A Helical Minibinder Against TsaE

The starting design is an 88-residue minibinder that lays two helices against TsaE, a tRNA threonylcarbamoyladenosine biosynthesis protein from Anaerolineae. Every structure and outcome described here is a computational prediction, not a measurement.

Target sequence: MDFISHSEAQTRRLGARLAAYLKPGDVLALVGDLGSGKTRWVQGVCAGLSVTEPVISPTFTLVNEYQGLYPVYHIDLYRLADAAETATFGLEDYLYGAGITIIEWADRATALLPTDYLEVELFHLEDTKRRVVLRPHGQRFLRLLETFKQATFAQQRQP

Starting design: GNNDDDDDDEEEEEKKILIKALKADIKHAEAMIKEQKKYAKKFKDMIKAGTTSPELDKKMAKTIPFLLRLIKKHYKAIVEDKKEIKKL

The two are predicted to dock like this:
């Protein structure tokens, strides 16, 4: 599922709309280069989950924990060198916690990702334009995206 | 609700899209199983070699059963996806 965002506000709004479908235990795996809009999208999701704390990149802290409707574990794996270091980080404690886990640079821990997760890829296009691609993994997110797609677009074929 | 050629074509196209997505999910799960087996073996070998600290050994030993549980869940997910394809 593919979106073009023309502004930071639109990128945040997309994240906020998705948040309405999230449940405790859900995992979002973010991929994208620096400046791709990941933080703006995460801010949108957190706002949709009623987080009022400042949402900032956890690149150096590795984990930021927020409280909204549920706990939110905001994790950045950019600085971890390999899967062994990432595995000893204790990622599973967050994945099976009572909250929603958002992982930036999730390809550093592919082996530790659950069976059901949503991959979110962001691309910088130009100025404030971003492309956001949602890729479901597992039937939970296949069904979630079907519902999200229907609510976002109502299309009828007309002769 | 009348069934016409456009409705039948759209339903058949939706089935094709869903089957493609389920097959892609199976391939993803198979790749995940391969990686999970690789790391479980790597951690077992590192603990057995005795060249790592007791603290690191404890963390790796905790992670091995987690990887094995993920492997089992991925096998189950593959079975569920194959069943869903047969229904279509």
């Amino acid at each position: 599922m593919d979106f073009i965002s023309h502004s930071e506000a639109q990128t945040r709004r997309l994240g906020a709309r998705l948040a309405a479908y999230l449940k405790p235990g859900d995992v979002l795996a973010l991929v994208g280069d620096l400046g791709s809009g990941k933080t703006r999208w995460v801010q949108g999701v957190c706002a949709g989950l009623s987080v009022t704390e400042p949402v900032i990149s956890p690149t150096f802290t590795l984990v930021n924990e927020y409280q909204g409707l549920y706990p939110v574990y905001h994790i950045d794996l950019y600085r971890l060198a390999d899967a062994a270091e990432t595995a000893t980080f204790g990622l599973e404690d967050y994945l099976y916690g009572a909250g929603i886990t958002i992982i930036e640079w999730a390809d550093r821990a592919t082996a530790l990702l659950p069976t059901d997760y949503l991959e979110v890829e962001l691309f910088h296009l130009e100025d404030t334009k971003r492309r956001v691609v949602l890729r479901p993994h597992g039937q939970r997110f296949l069904r979630l995206l079907e519902t999200f797609k229907q609510a976002t677009f109502a299309q009828q074929r007309q002769p | 609700g009348n069934n016409d050629d456009d409705d039948d074509d759209e339903e058949e196209e939706e089935k094709k899209i869903l089957i493609k997505a389920l097959k892609a999910d199976i391939k993803h799960a198979e790749a995940m199983i391969k990686e999970q087996k690789k790391y479980a073996k790597k951690f077992k070998d590192m603990i057995k070699a005795g060249t790592t600290s007791p603290e690191l050994d404890k963390k790796m030993a905790k992670t091995i059963p987690f990887l094995l549980r993920l492997i089992k869940k991925h096998y189950k997910a593959i079975v569920e996806d194959k069943k869903e394809i047969k229904k279509l």

On the binder's first helix, Met32, Tyr39 and Phe43 cover a largely nonpolar target surface that includes Ala83, Ala84, Ala87, Ala111 and Leu113. Binder Asp25, His28 and Gln36 hydrogen-bond to the Gly138 backbone, Tyr117 and the Ala111 backbone, respectively. On the second helix, Phe66, Leu67 and Leu70 gather around target Leu112, His74 rests on target Thr115, and Asp81 hydrogen-bonds to target Gln139. Each mutant carries one replacement in the binder and is compared with the parent sequence, the best design so far.

The first mutant, Y39L, scores above the starting design. Tyr39 lies against target Ala83 and Ala111, whereas leucine keeps only the Ala83 contact. A compact nonpolar side chain may settle more easily on these small residues, although the contacts alone do not explain the gain. Y39L becomes the parent sequence.

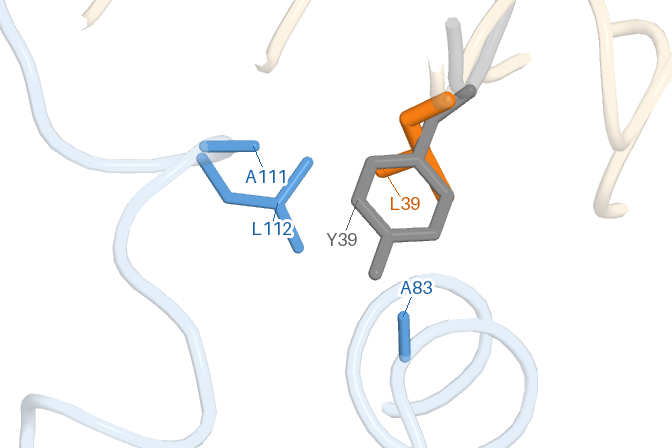
Y39L beside target Ala83, Ala111 and Leu112, with the old side chain in gray, the new one in orange and target residues in blue. The close-ups each come from a single predicted structure, whose polar contacts are dashed; only those that persist from model to model count as bonds in the text.

E84I, on the second helix, scores level with the parent sequence. Glutamate and isoleucine both merely graze target Gln139, so there is probably little interaction to lose or gain. Binder Leu39 picks up a contact with target Ala111, but Glu84 stays.

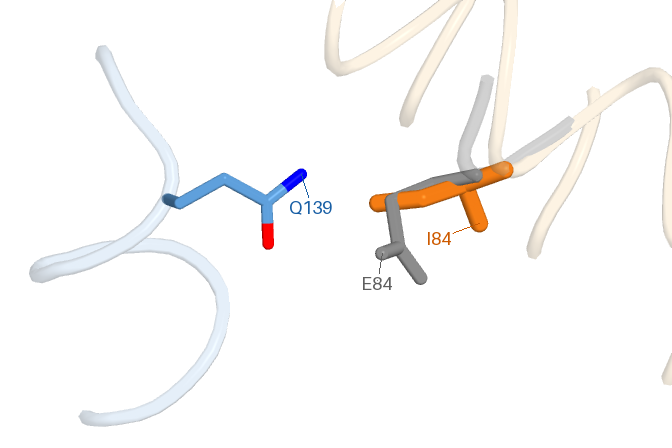
E84I near target Gln139.

The replacement H74K is expected to hurt greatly. Lysine keeps the histidine's contact with target Thr115 and adds a hydrogen bond to its backbone, while binder Phe66 loses touch with target Leu112. That loss may contribute, and the new hydrogen bond evidently does not ensure a better design.

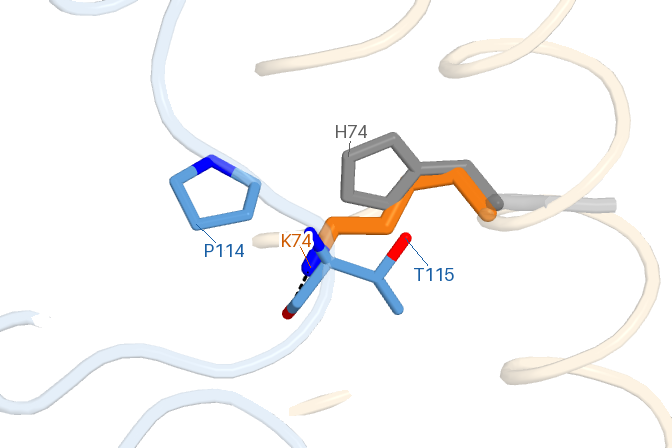
H74K beside target Pro114 and Thr115.

D25N is inferior by the score. Asparagine preserves the hydrogen bond to the target's Gly138 backbone and packs against that residue instead of Leu142, which binder Ala21 now touches. Since the two side chains have nearly the same shape, the missing charge is a plausible cause: a carboxylate is generally a stronger acceptor than an amide.

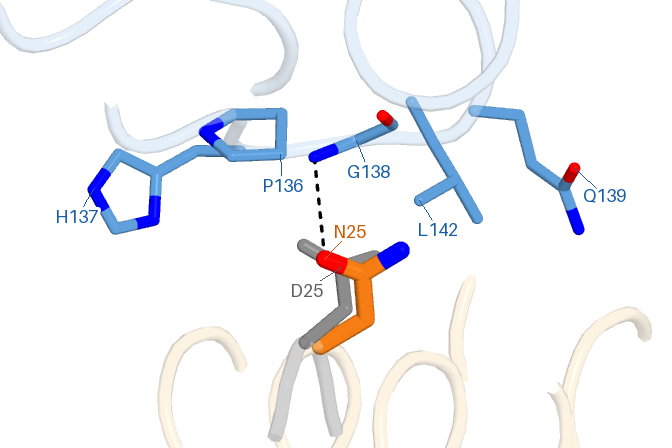
D25N beside target Pro136, His137, Gly138, Gln139 and Leu142.

With H74R, the score is essentially unchanged, and His74 is retained. Arginine still rests on target Thr115 and hydrogen-bonds to the backbone of Leu113 and Pro114. Positive charge alone therefore seems unable to explain the lysine result. The flat guanidinium group may substitute for a histidine ring better than lysine's amino group does.

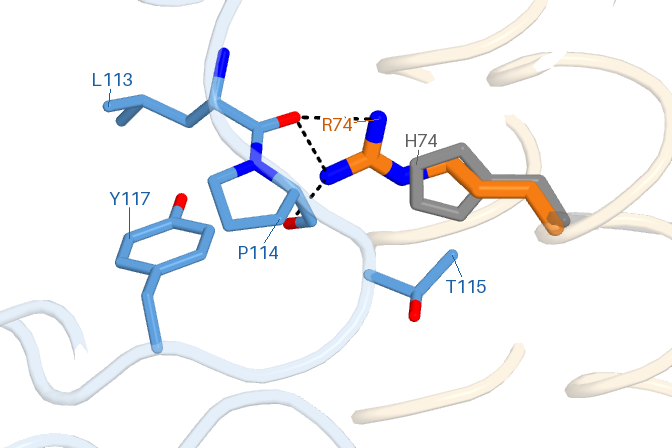
H74R among target Leu113, Pro114, Thr115 and Tyr117.

M60L is expected neither to help nor to hurt. Met60, on the second helix, has no persistent target contact, while leucine reaches Ala84. Binder Thr63 also gains target Ala87, but binder Leu56 leaves target Thr88. These shifts may cancel, and the methionine remains.

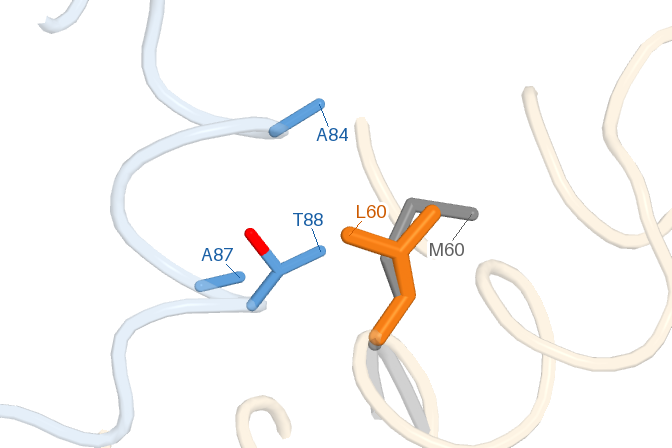
M60L near target Ala84, Ala87 and Thr88.

The mutant K73T scores about the same as the parent sequence. Lys73, also on the second helix, only brushes target Tyr96 and Thr115. The shorter threonine packs against Thr115, and binder Leu39 reaches target Leu112. The extra packing brings no evident benefit and is not carried forward.

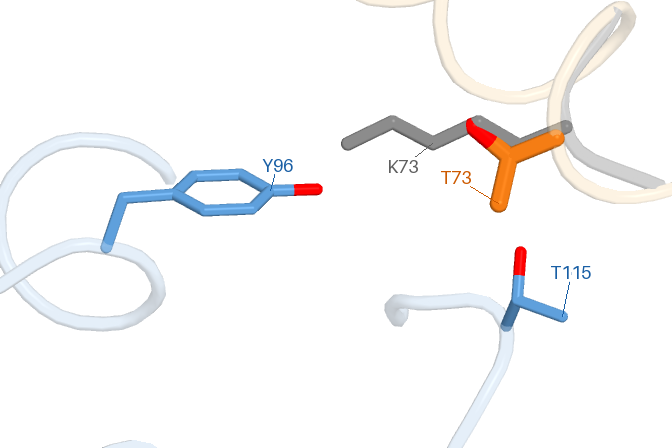
K73T near target Tyr96 and Thr115.

M32E scores below the parent sequence. Glutamate touches target Thr110, as methionine does, but binder Leu67 loses its contact with target Leu112. A likely explanation is that a carboxylate is costly to shield from water at a site suited to methionine's nonpolar chain.

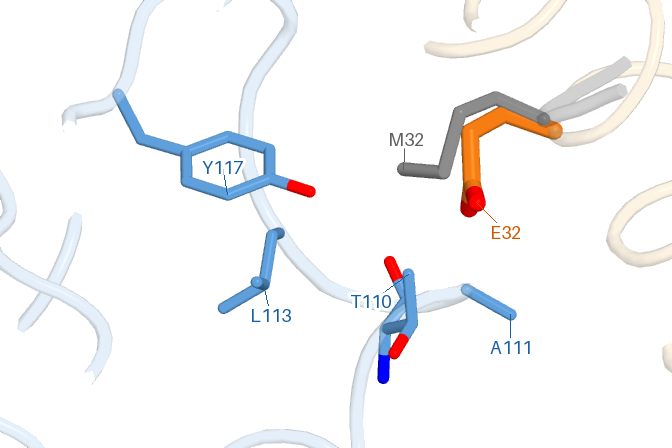
M32E beside target Thr110, Ala111, Leu113 and Tyr117.

L39W is neither superior nor inferior by the score. Where leucine touches target Ala83, the broad indole ring also covers Thr86, Ala109, Ala111 and Leu112, and binder Glu35 and Leu67 both gain Ala111. However, binder Phe43 loses target Ala84 and Leu56 loses Thr88. The ring appears to fit at its neighbors' expense, and Leu39 stays.

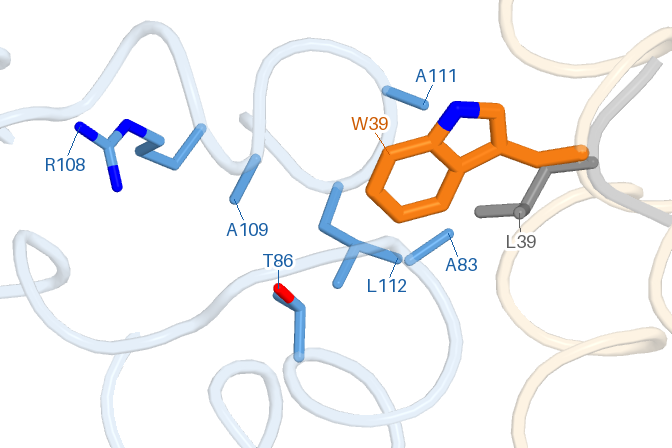
L39W among target Ala83, Thr86, Arg108, Ala109, Ala111 and Leu112.

The replacement D81S is expected to hurt. Aspartate hydrogen-bonds to target Gln139, but serine scarcely reaches it, and binder Leu56 also loses target Thr88. Serine is probably too short to maintain this polar link.

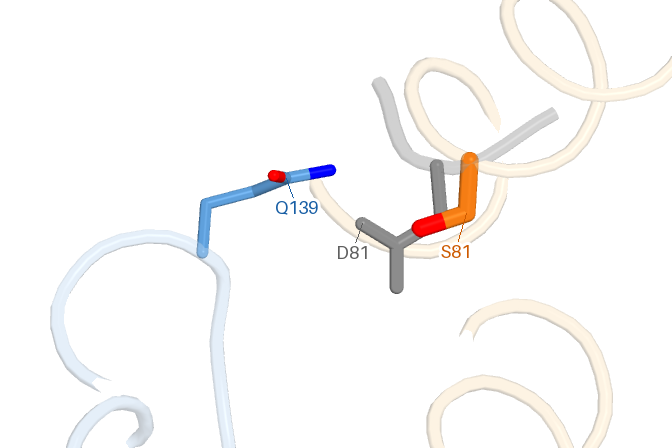
D81S near target Gln139.

D81M scores far below the parent sequence. The mutant cannot be placed on the target with confidence, so its contacts cannot be interpreted. Methionine is a poor hydrogen-bonding partner, and together with the serine result this suggests that the bond from Asp81 to target Gln139 helps position the binder.

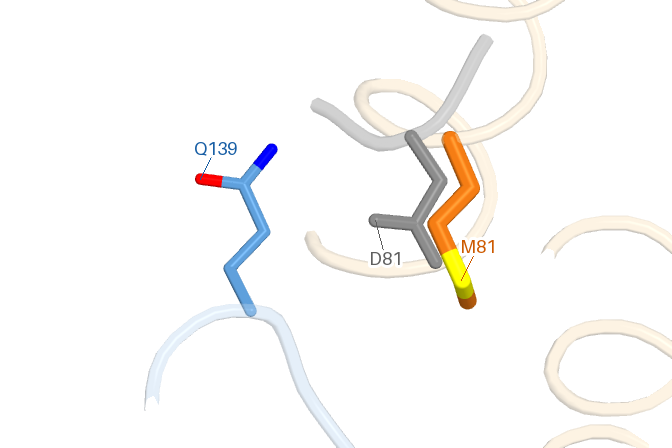
D81M with target Gln139.

K73S makes no appreciable difference to the score. Serine exchanges lysine's glancing contacts for a hydrogen bond to target Thr115, which may be worth little if water can satisfy the same groups. The parent sequence is unchanged.

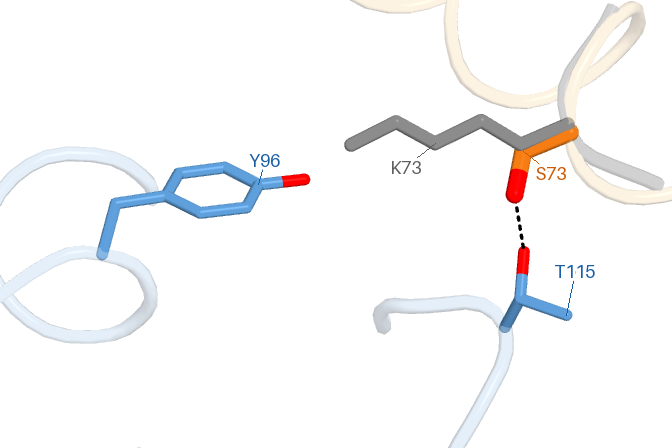
K73S near target Tyr96 and Thr115.

At the same position, K73D is superior by the score. Aspartate itself only skims target Thr115, but binder Thr63 gains target Ala87 and binder Ala77 gains Thr115, while Leu67 loses target Leu112. Because threonine and serine bring no improvement, the negative charge may matter more than the removal of lysine, perhaps by adjusting how this lysine-rich helix sits. No direct contact establishes this. The parent sequence now carries Y39L and K73D.

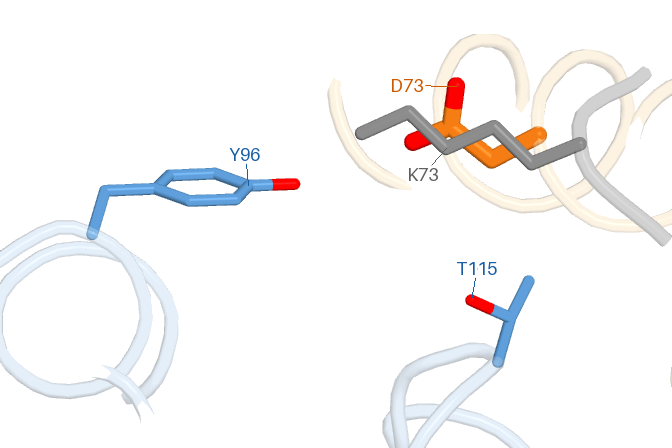
K73D near target Tyr96 and Thr115.

D25Q scores below this new parent sequence. Glutamine keeps the hydrogen bond to the target's Gly138 backbone and adds packing against that residue. As with asparagine, a neutral amide seems to be an incomplete substitute for the carboxylate.

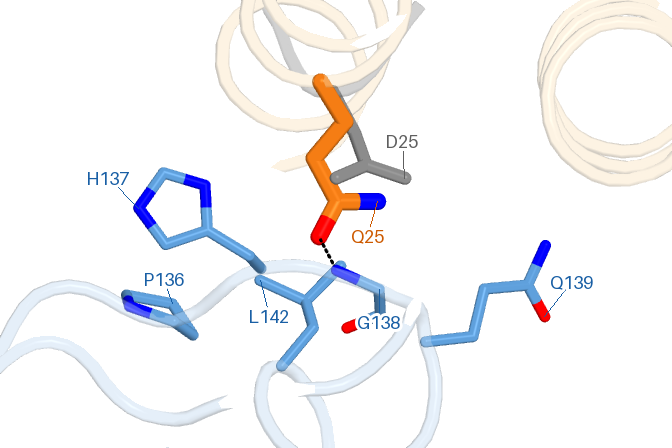
D25Q beside target Pro136, His137, Gly138, Gln139 and Leu142.

E35S, on the first helix, leaves the score about where it was. Both glutamate and serine make only marginal contact with target Ala111, suggesting that neither length nor charge matters much here. Glu35 is kept.

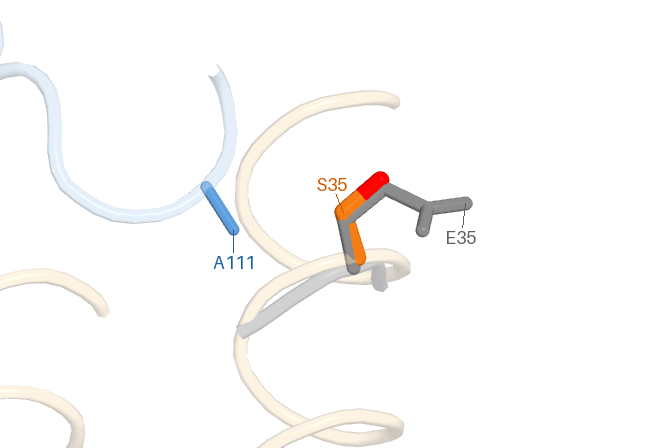
E35S near target Ala111.

E35D is on a par with the parent sequence by the score. Aspartate keeps the charge on a shorter side chain and has the same faint contact with target Ala111. This fits a peripheral position, and the replacement is not adopted.

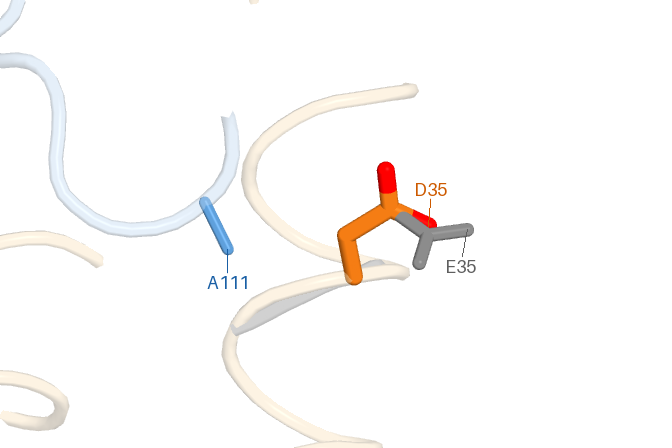
E35D near target Ala111.

The mutant D25L scores roughly even with the parent sequence. Leucine gives up the backbone hydrogen bond but packs against target His137, Gly138, Gln139 and Leu142, and binder Ala21 also reaches Leu142. Nonpolar contact plausibly compensates for the lost carboxylate in a way that the amides do not. Asp25 remains.

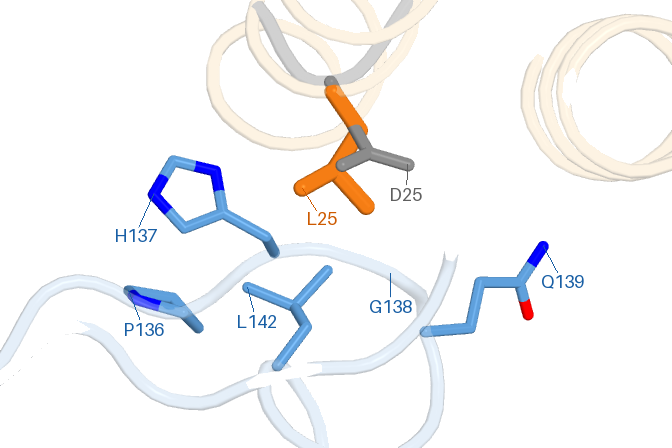
D25L beside target Pro136, His137, Gly138, Gln139 and Leu142.

The best design overall combines Y39L and K73D. It scores above the starting design, and its interface is predicted with confidence.

Final design: GNNDDDDDDEEEEEKKILIKALKADIKHAEAMIKEQKKLAKKFKDMIKAGTTSPELDKKMAKTIPFLLRLIKDHYKAIVEDKKEIKKL

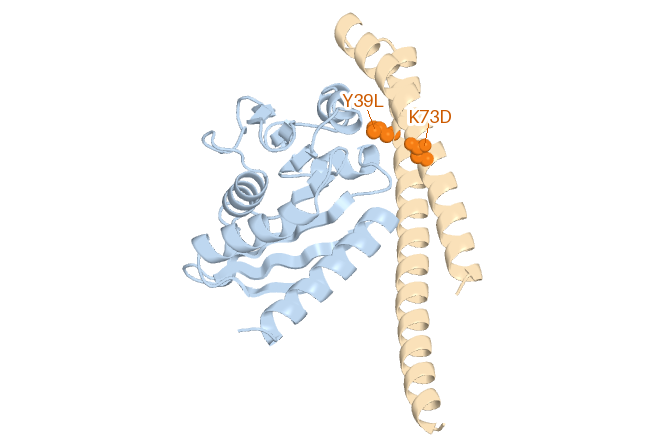
The final complex, with the target in pale blue, the binder in pale orange and the side chains that differ from the start as orange spheres.

For this target, the predictions favor a nonpolar center bordered by polar links. Binder Met32 covers target Thr110 and Leu113, Phe43 covers Ala84 and Ala87, and Phe66 and Leu70 meet Leu112. On the polar side, binder Asp25 bonds to the Gly138 backbone, His28 to Tyr117 and His137, Gln36 to the Ala111 backbone and Asp81 to Gln139. Binder Glu84 forms a salt bridge with target Arg143 in the final model, although isoleucine scores as well there in an earlier parent sequence. Of these positions, only 25, 32, 81 and 84 are tested by replacement.

The favored side chains are aspartate or leucine at binder position 25, methionine at 32, leucine or tryptophan at 39, aspartate at 73 and 81, and histidine or arginine at 74. Positions 35 and 60 tolerate the replacements tried. The predictions argue against amides at 25, glutamate at 32 and serine at 81, and most strongly against lysine at 74 and methionine at 81. Added contacts alone are a poor guide to what is expected to help.